Side-chain swaps in a minibinder against an Acidobacteriaceae TIGR03435 protein

The target is a soil-associated protein of the TIGR03435 family from Acidobacteriaceae, possibly a single domain of it. Its binding site combines an exposed strand edge with neighboring helices and loops.

Target sequence: MRLTYSLLFSGLTMFAYPLSMCAQYTTPRLMALDGKPLEFDVVSVKPSNPGATGMRIGSPLMSGGFEITNMPPENIVQWAFGIFLSDQIAGLPNWAKQERFDVTAKVDDAELETYRNVTDPIRRAPMLQKILIDRFAMKFHYETKELPVYALVVSKGGSRMTEIEPAIGPNGMKDGGTREVRRGQIRSMGQPMKPLINQLTIELKRAVVDRTELTGFYNFTLRWTPDEGATPTNSALEENAAPSIFTALQEQLGLKLERTKAPVQVLVIDRLERPSAN

Starting binder, 69 residues: MKEVIKKASKLFDPPHVRMLKSLYGEFVEPNGIELIKADFAEDGKSAIILFEEGVSIDISTEEVFLDIN

Modelled complex:
Amino acid sequence: MRLTYSLLFSGLTMFAYPLSMCAQYTTPRLMALDGKPLEFDVVSVKPSNPGATGMRIGSPLMSGGFEITNMPPENIVQWAFGIFLSDQIAGLPNWAKQERFDVTAKVDDAELETYRNVTDPIRRAPMLQKILIDRFAMKFHYETKELPVYALVVSKGGSRMTEIEPAIGPNGMKDGGTREVRRGQIRSMGQPMKPLINQLTIELKRAVVDRTELTGFYNFTLRWTPDEGATPTNSALEENAAPSIFTALQEQLGLKLERTKAPVQVLVIDRLERPSAN
Amino acid sequence: MKEVIKKASKLFDPPHVRMLKSLYGEFVEPNGIELIKADFAEDGKSAIILFEEGVSIDISTEEVFLDIN
Repeated sequence: MRLTYSLLFSGLTMFAYPLSMCAQYTTPRLMALDGKPLEFDVVSVKPSNPGATGMRIGSPLMSGGFEITNMPPENIVQWAFGIFLSDQIAGLPNWAKQERFDVTAKVDDAELETYRNVTDPIRRAPMLQKILIDRFAMKFHYETKELPVYALVVSKGGSRMTEIEPAIGPNGMKDGGTREVRRGQIRSMGQPMKPLINQLTIELKRAVVDRTELTGFYNFTLRWTPDEGATPTNSALEENAAPSIFTALQEQLGLKLERTKAPVQVLVIDRLERPSAN
Repeated sequence: MKEVIKKASKLFDPPHVRMLKSLYGEFVEPNGIELIKADFAEDGKSAIILFEEGVSIDISTEEVFLDIN
């Protein structure tokens, strides 16, 4: 089934992290000049215009700003916490899935350089969480639940991916490579396993846990037959040569998906209230 | 998209290119939404990157935004 735009945003975040563990615990916060965690100085939260049809997200980076237009709190929470599977958030009230808000925020001018020059955009996520806490009265906790997942393992006979030595980036750290994703295709050019794990979670709509123990950087191409929206209703004379994603992983990469249960962290919303006007 | 990012890297500061990559890699690429075209302004200070499904990313010397229309 092809995702709609609302599912596109609800399932994805700037973080691109695996869902088996919440990376928010380990992400270094941005620090203000006074040594406290950086926060937006001015925040406006308003209900969106009822006639609005598009969503917008981004940053006027030069002015230290952040903007969301026409987004439900469910999607804002998913983005702020790096959770793209809706099954991993519990306790959201129905209005948070339907009502849409515009958020505008700006750091104090003294903090512009810190805000703008972030090397990893994920470090701004705690600032968005603070808006949810202050303006939506959000309270939450984590629970670990045993849920159905796929475990990715190396097949009998070993991995078929080509390990490469990563380049050293401008900051002296190993370059995490690049990828190309198309409908029914993933190409890795020197990436570690995490991007593949994340993409498989998206394709399968179920958490994928990495049990391959593969710690290198890999070149590969994975091709499979996507489910809907990509299959032509053409003549019976044409055959689809690409396999299912399960078969493709095994035949092309030497990897296998196993159905199992595993601990999955779930964000539980204890309280969420409509924001008051500023 | 590789060539678009390469061109953007020549025109825009690294933080803006990192935000472009993040928005693309988190909201566009994983859903298999394909690039239609990229229009770079003649003054080199902005570009609009159009994708399928009514998705676009705007990048400039000032800001970076993703839109879904």

All structures and outcomes here are computational predictions, judged at the interface rather than measured.

At the start, the binder's fourth strand and the loop before it pair, backbone to backbone, with the target stretch from Met55 to Met62. The binder's second helix lies alongside, against target Leu61, Trp79 and Pro121. Each trial makes one or more swaps in the parent sequence, meaning the best design so far, and is compared with it.

The first trial, V55E, is predicted to reduce affinity sharply. Binder Val55, in the third strand, has no steady contact with the target, yet with glutamate there the binder can no longer be placed with confidence. The contacts do not explain this, though a charge replacing a good strand-forming residue may upset the binder's own fold.

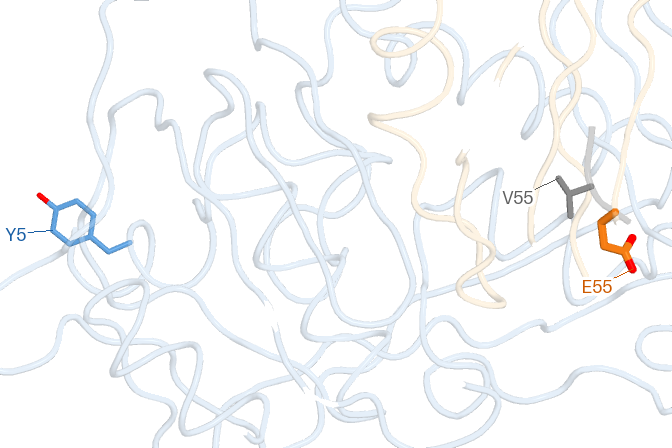
V55E near target Tyr5, with the old side chain in gray, the new one in orange and the target in blue. Here and below, any dashes link polar atoms that lie close in one sampled model; a bond that most other predictions lack is treated as absent in the text.

The model estimates that L50F boosts binding, and this variant becomes the parent sequence. Neither side chain at this second-strand position engages the target, and binder His16 and Arg18 actually give up some contacts. The larger ring may improve packing within the binder, but that is only an inference.

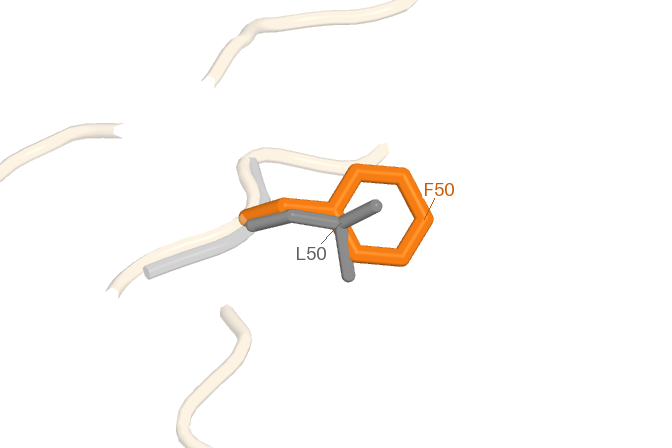
L50F, with no target residue close enough to draw.

With R18T, S22Y and N69I together, predicted affinity holds about steady, and the swaps are not kept. On the binder's helix, Thr18 trades arginine's hydrogen bond to the target Asn117 backbone for packing against Thr119 and Pro121. Binder Tyr22 rests on target Pro121 and Ile122, while the terminal residue still only grazes the target. The pose shifts, and the added packing brings no net gain.

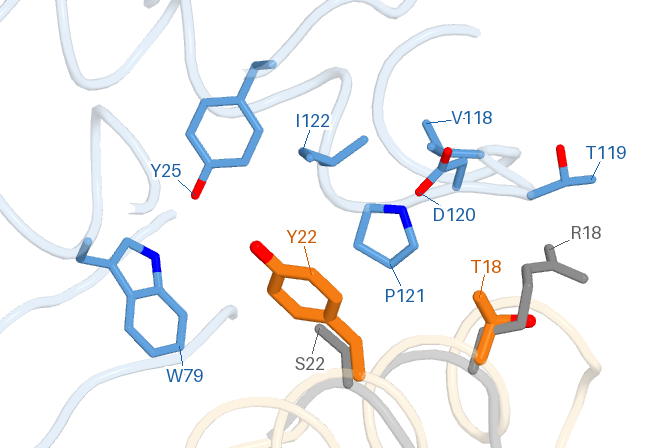
R18T and S22Y near target Thr119, Pro121 and Ile122.

The combination of V17I, F40Y and D67N is predicted to enhance affinity, and all three are carried forward. Binder positions 17, in the second helix, and 40, in the first strand, make no lasting target contact before or after. In the fourth strand, Asn67 hydrogen-bonds to target Arg56, where aspartate formed a salt bridge. A negative charge therefore seems dispensable there, although no single swap can take the credit.

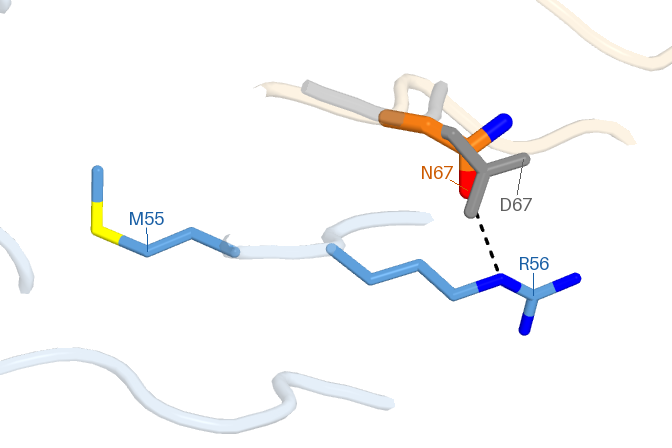
D67N beside target Met55 and Arg56.

By the model's estimate, E62V greatly diminishes binding. Binder Glu62 sits in the loop leading into the fourth strand and makes backbone hydrogen bonds with target Leu61 and Met62. The valine variant has no reliable pose. Since those bonds belong to the main chain, I suspect that beta-branched valine disfavors the loop shape they require.

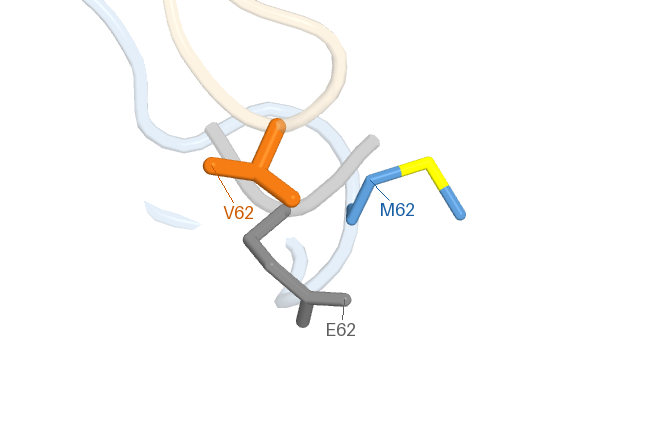
E62V next to target Met62.

When the binder takes I68R, its predicted affinity falls steeply. This fourth-strand position keeps its backbone hydrogen bond to target Met55, but the side-chain packing on that methionine disappears. Farther off, binder Leu23 leaves target Trp79, and binder Ser22 loses a hydrogen bond to target Arg124. A charged side chain is probably a poor substitute for isoleucine against a nonpolar partner.

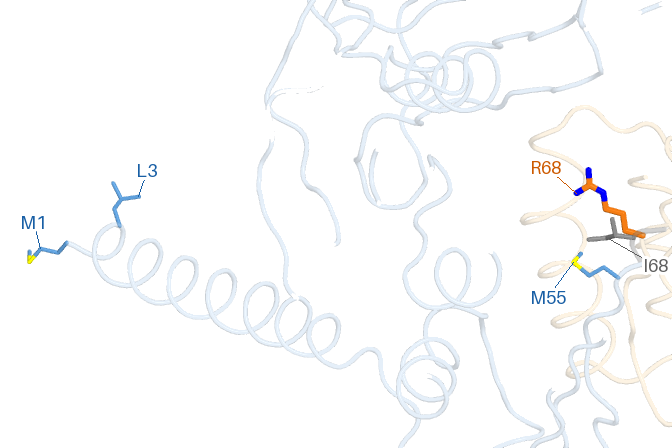
I68R among target Met1, Leu3 and Met55.

R18G comes out as affinity-neutral in the prediction and is not adopted. In the parent sequence, Arg18 only brushes target residues 116 to 119, and glycine is similarly peripheral. Other helix contacts rearrange, with binder Met19 reaching target Pro121 and binder Ser22 losing its bond to target Arg124. The arginine side chain appears to contribute little.

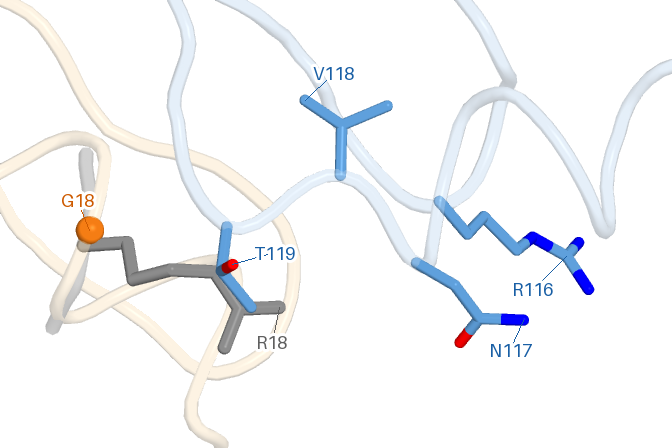
R18G opposite target Arg116, Asn117, Val118 and Thr119.

For N31M, V64A and F65M together, the model estimates much weaker binding. Binder position 31, in the helix, stays off the target, and Ala64 preserves the backbone bond to target Ser59. Binder Phe65 spreads its ring across target Arg56 through Pro60 and onto Glu67, whereas methionine misses Ile57 and Pro60. Losing the flat ring may matter, but so may alanine's weaker preference for a strand, and this trial cannot separate them.

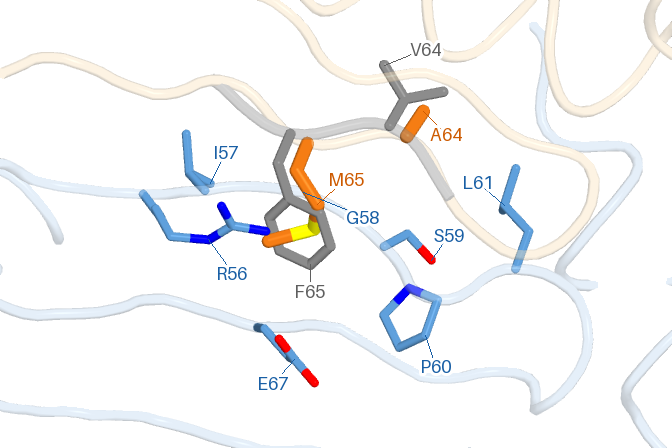
F65M and V64A along target Arg56 to Leu61, with Glu67 nearby.

With F65Y alone, computed affinity stays about level, so the parent sequence keeps phenylalanine. Tyrosine still covers target Arg56, Gly58 and Glu67, and it adds a hydrogen bond to Glu67 while giving up Ile57, Ser59 and Pro60. The new bond may offset the lost packing. Target Gly58 has no side chain, which plausibly leaves a flat shelf suited to either ring.

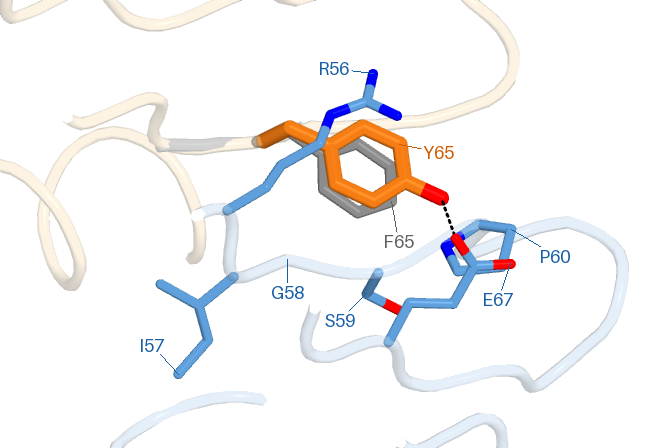
F65Y over target Arg56, Gly58 and Glu67.

The set V64S, F65I and I68M is predicted to be strongly affinity-reducing. In the parent sequence, these fourth-strand positions bond to target Ser59, cover Gly58 and hold Met55, respectively. The variant cannot be placed reliably, so there are no new contacts to read. Changing so much of the pairing strand may undermine it, but the blame cannot be assigned to one swap.

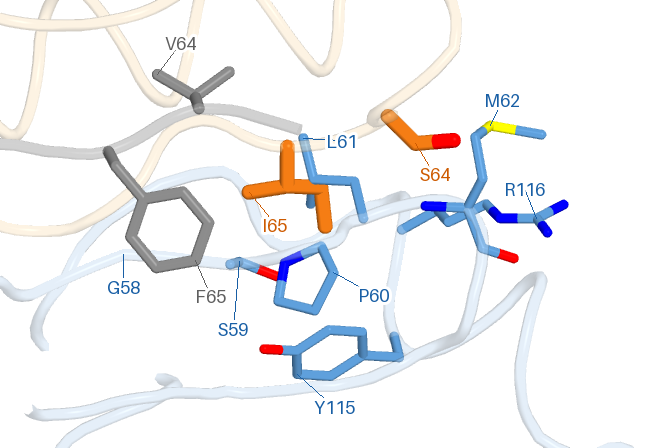
F65I and V64S laid onto the earlier design's pose, near target Gly58, Ser59, Pro60 and Leu61.

The model estimates that R18Y, V64H and N69L together diminish binding severely. Again no trustworthy pose emerges. Binder Arg18 and Asn69 only skim the target in the parent sequence and have tolerated other replacements, so suspicion falls on position 64, which pairs with target Ser59. Every variant lacking Val64 fares badly, though always in the company of other swaps.

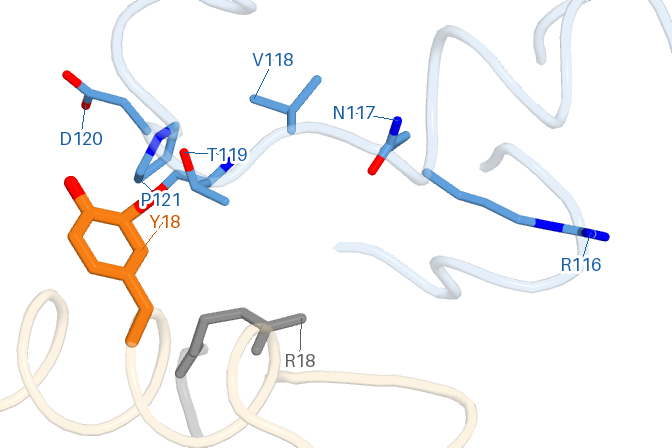
R18Y beside the target stretch from Arg116 to Pro121.

Modified by H16A, E34D and T61N, the binder keeps roughly the same predicted affinity, and the parent sequence stands. On the helix, Ala16 hardly reaches target Leu61, against which histidine packs. In the binder's loops, Asp34 retains glutamate's hydrogen bond to the target Arg183 backbone, and position 61 remains marginal. The shorter acid seems adequate, and histidine may be adding little.

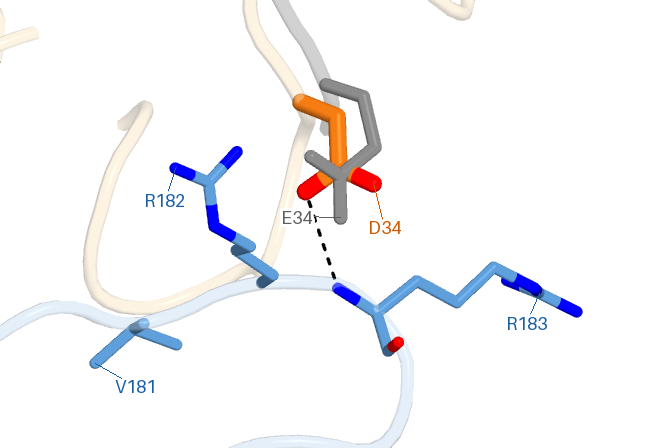
E34D near target Val181, Arg182 and Arg183.

H16L is predicted to enhance affinity and joins the parent sequence. Where histidine meets only target Leu61, leucine packs against both Leu61 and Met62, a nonpolar patch that probably prefers an aliphatic partner to a polar ring. Binder Pro15 also gains contact with target Met62, binder Ser22 bonds to the target Thr119 backbone, and binder Asn67 settles against target Arg56.

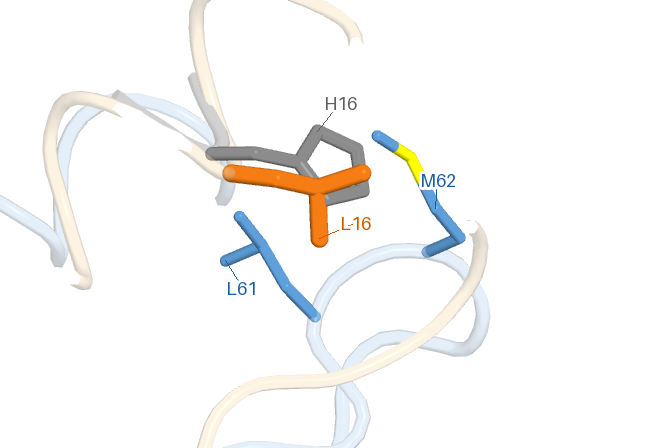
H16L against target Leu61 and Met62.

The model finds that L16I leaves binding essentially unchanged, so leucine stays. Isoleucine touches the same target pair, Leu61 and Met62, although binder Phe65 loses its contact with target Ile57. The patch seems to care more about hydrophobic bulk than about where the side chain branches.

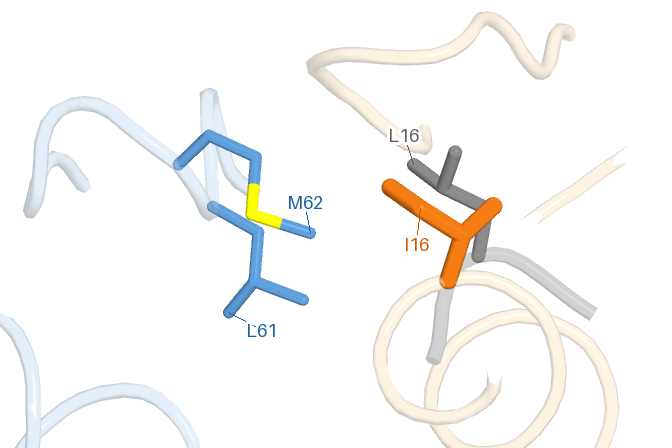
L16I against target Leu61 and Met62.

With M19I, N31L and I33W, predicted affinity falls. Binder Met19 reaches from the helix to target Leu61, Val118 and Thr119, while the shorter isoleucine retains only Leu61. Binder Ser22 also loses its hydrogen bonds to target Thr119 and Arg124. Binder Leu31 picks up target Leu12, and Trp33, in the following loop, finds no steady partner. Losing methionine's reach is a plausible cause, though it is not isolated here.

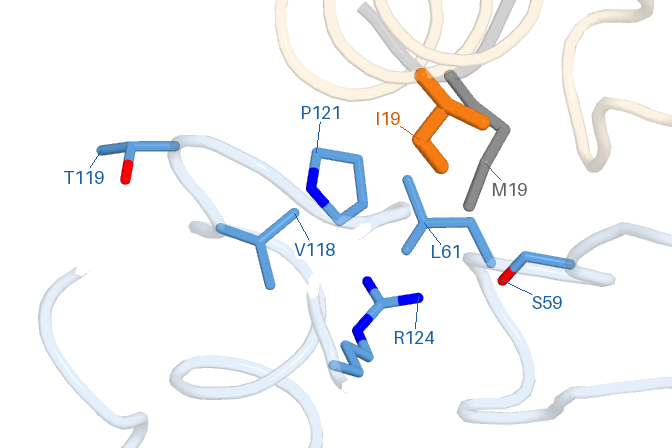
M19I among target Leu61, Val118, Thr119 and Arg124.

E63R is predicted to be affinity-neutral and is not kept. Both side chains at this fourth-strand position lie against target Pro60, presumably through their methylene groups. Arginine also brings its positive charge close to target Arg56, with no evident net cost.

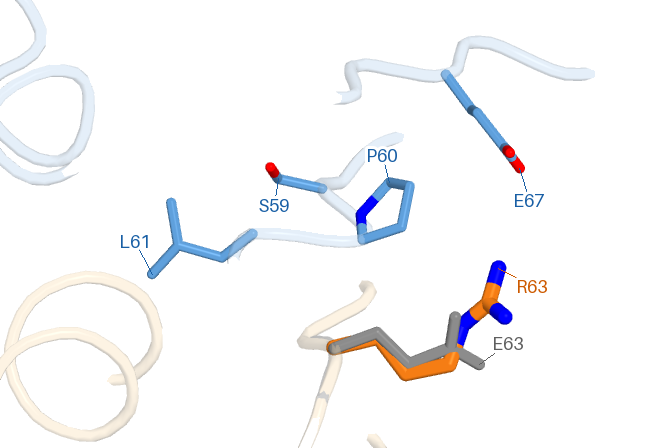
E63R near target Ser59, Pro60, Leu61 and Glu67.

The best design overall carries H16L, V17I, F40Y, L50F and D67N. It is predicted to bind far better than the starting binder, and its interface is modelled with confidence.

Final sequence: MKEVIKKASKLFDPPLIRMLKSLYGEFVEPNGIELIKADYAEDGKSAIIFFEEGVSIDISTEEVFLNIN

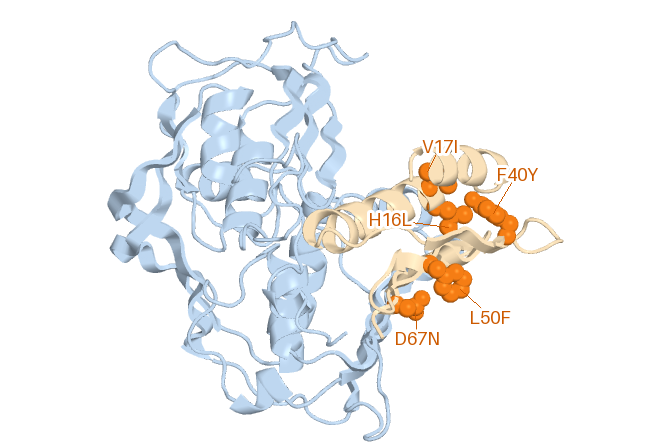
The whole final complex, with the target in pale blue, the binder in pale orange and the side chains that differ from the start as orange spheres.

The predictions favor a binder that pairs a strand with the target edge from Met55 to Met62, using the backbone of binder Glu62, Val64, Leu66 and Ile68. Along that strand they favor an aromatic ring at 65 over target Gly58, a nonpolar side chain at 68 against target Met55, and probably valine at 64. A neutral hydrogen-bonding residue at 67 appears sufficient for target Arg56.

On the binder's helix, they favor leucine or isoleucine at 16 for target Leu61 and Met62, and probably a long, flexible methionine at 19. The best design also sets its Leu23 and Phe27 against target Trp79, and its polar Ser22 and Glu26 against target Arg124, though none of these is tested alone. Away from the interface, phenylalanine is preferred to leucine at binder position 50, while positions 18 and 63 allow some latitude.

The predictions argue against valine in the binder's loop at 62, arginine at 68, glutamate at 55 despite that position's lack of steady target contact, and combined swaps that remove Val64 and the ring at 65.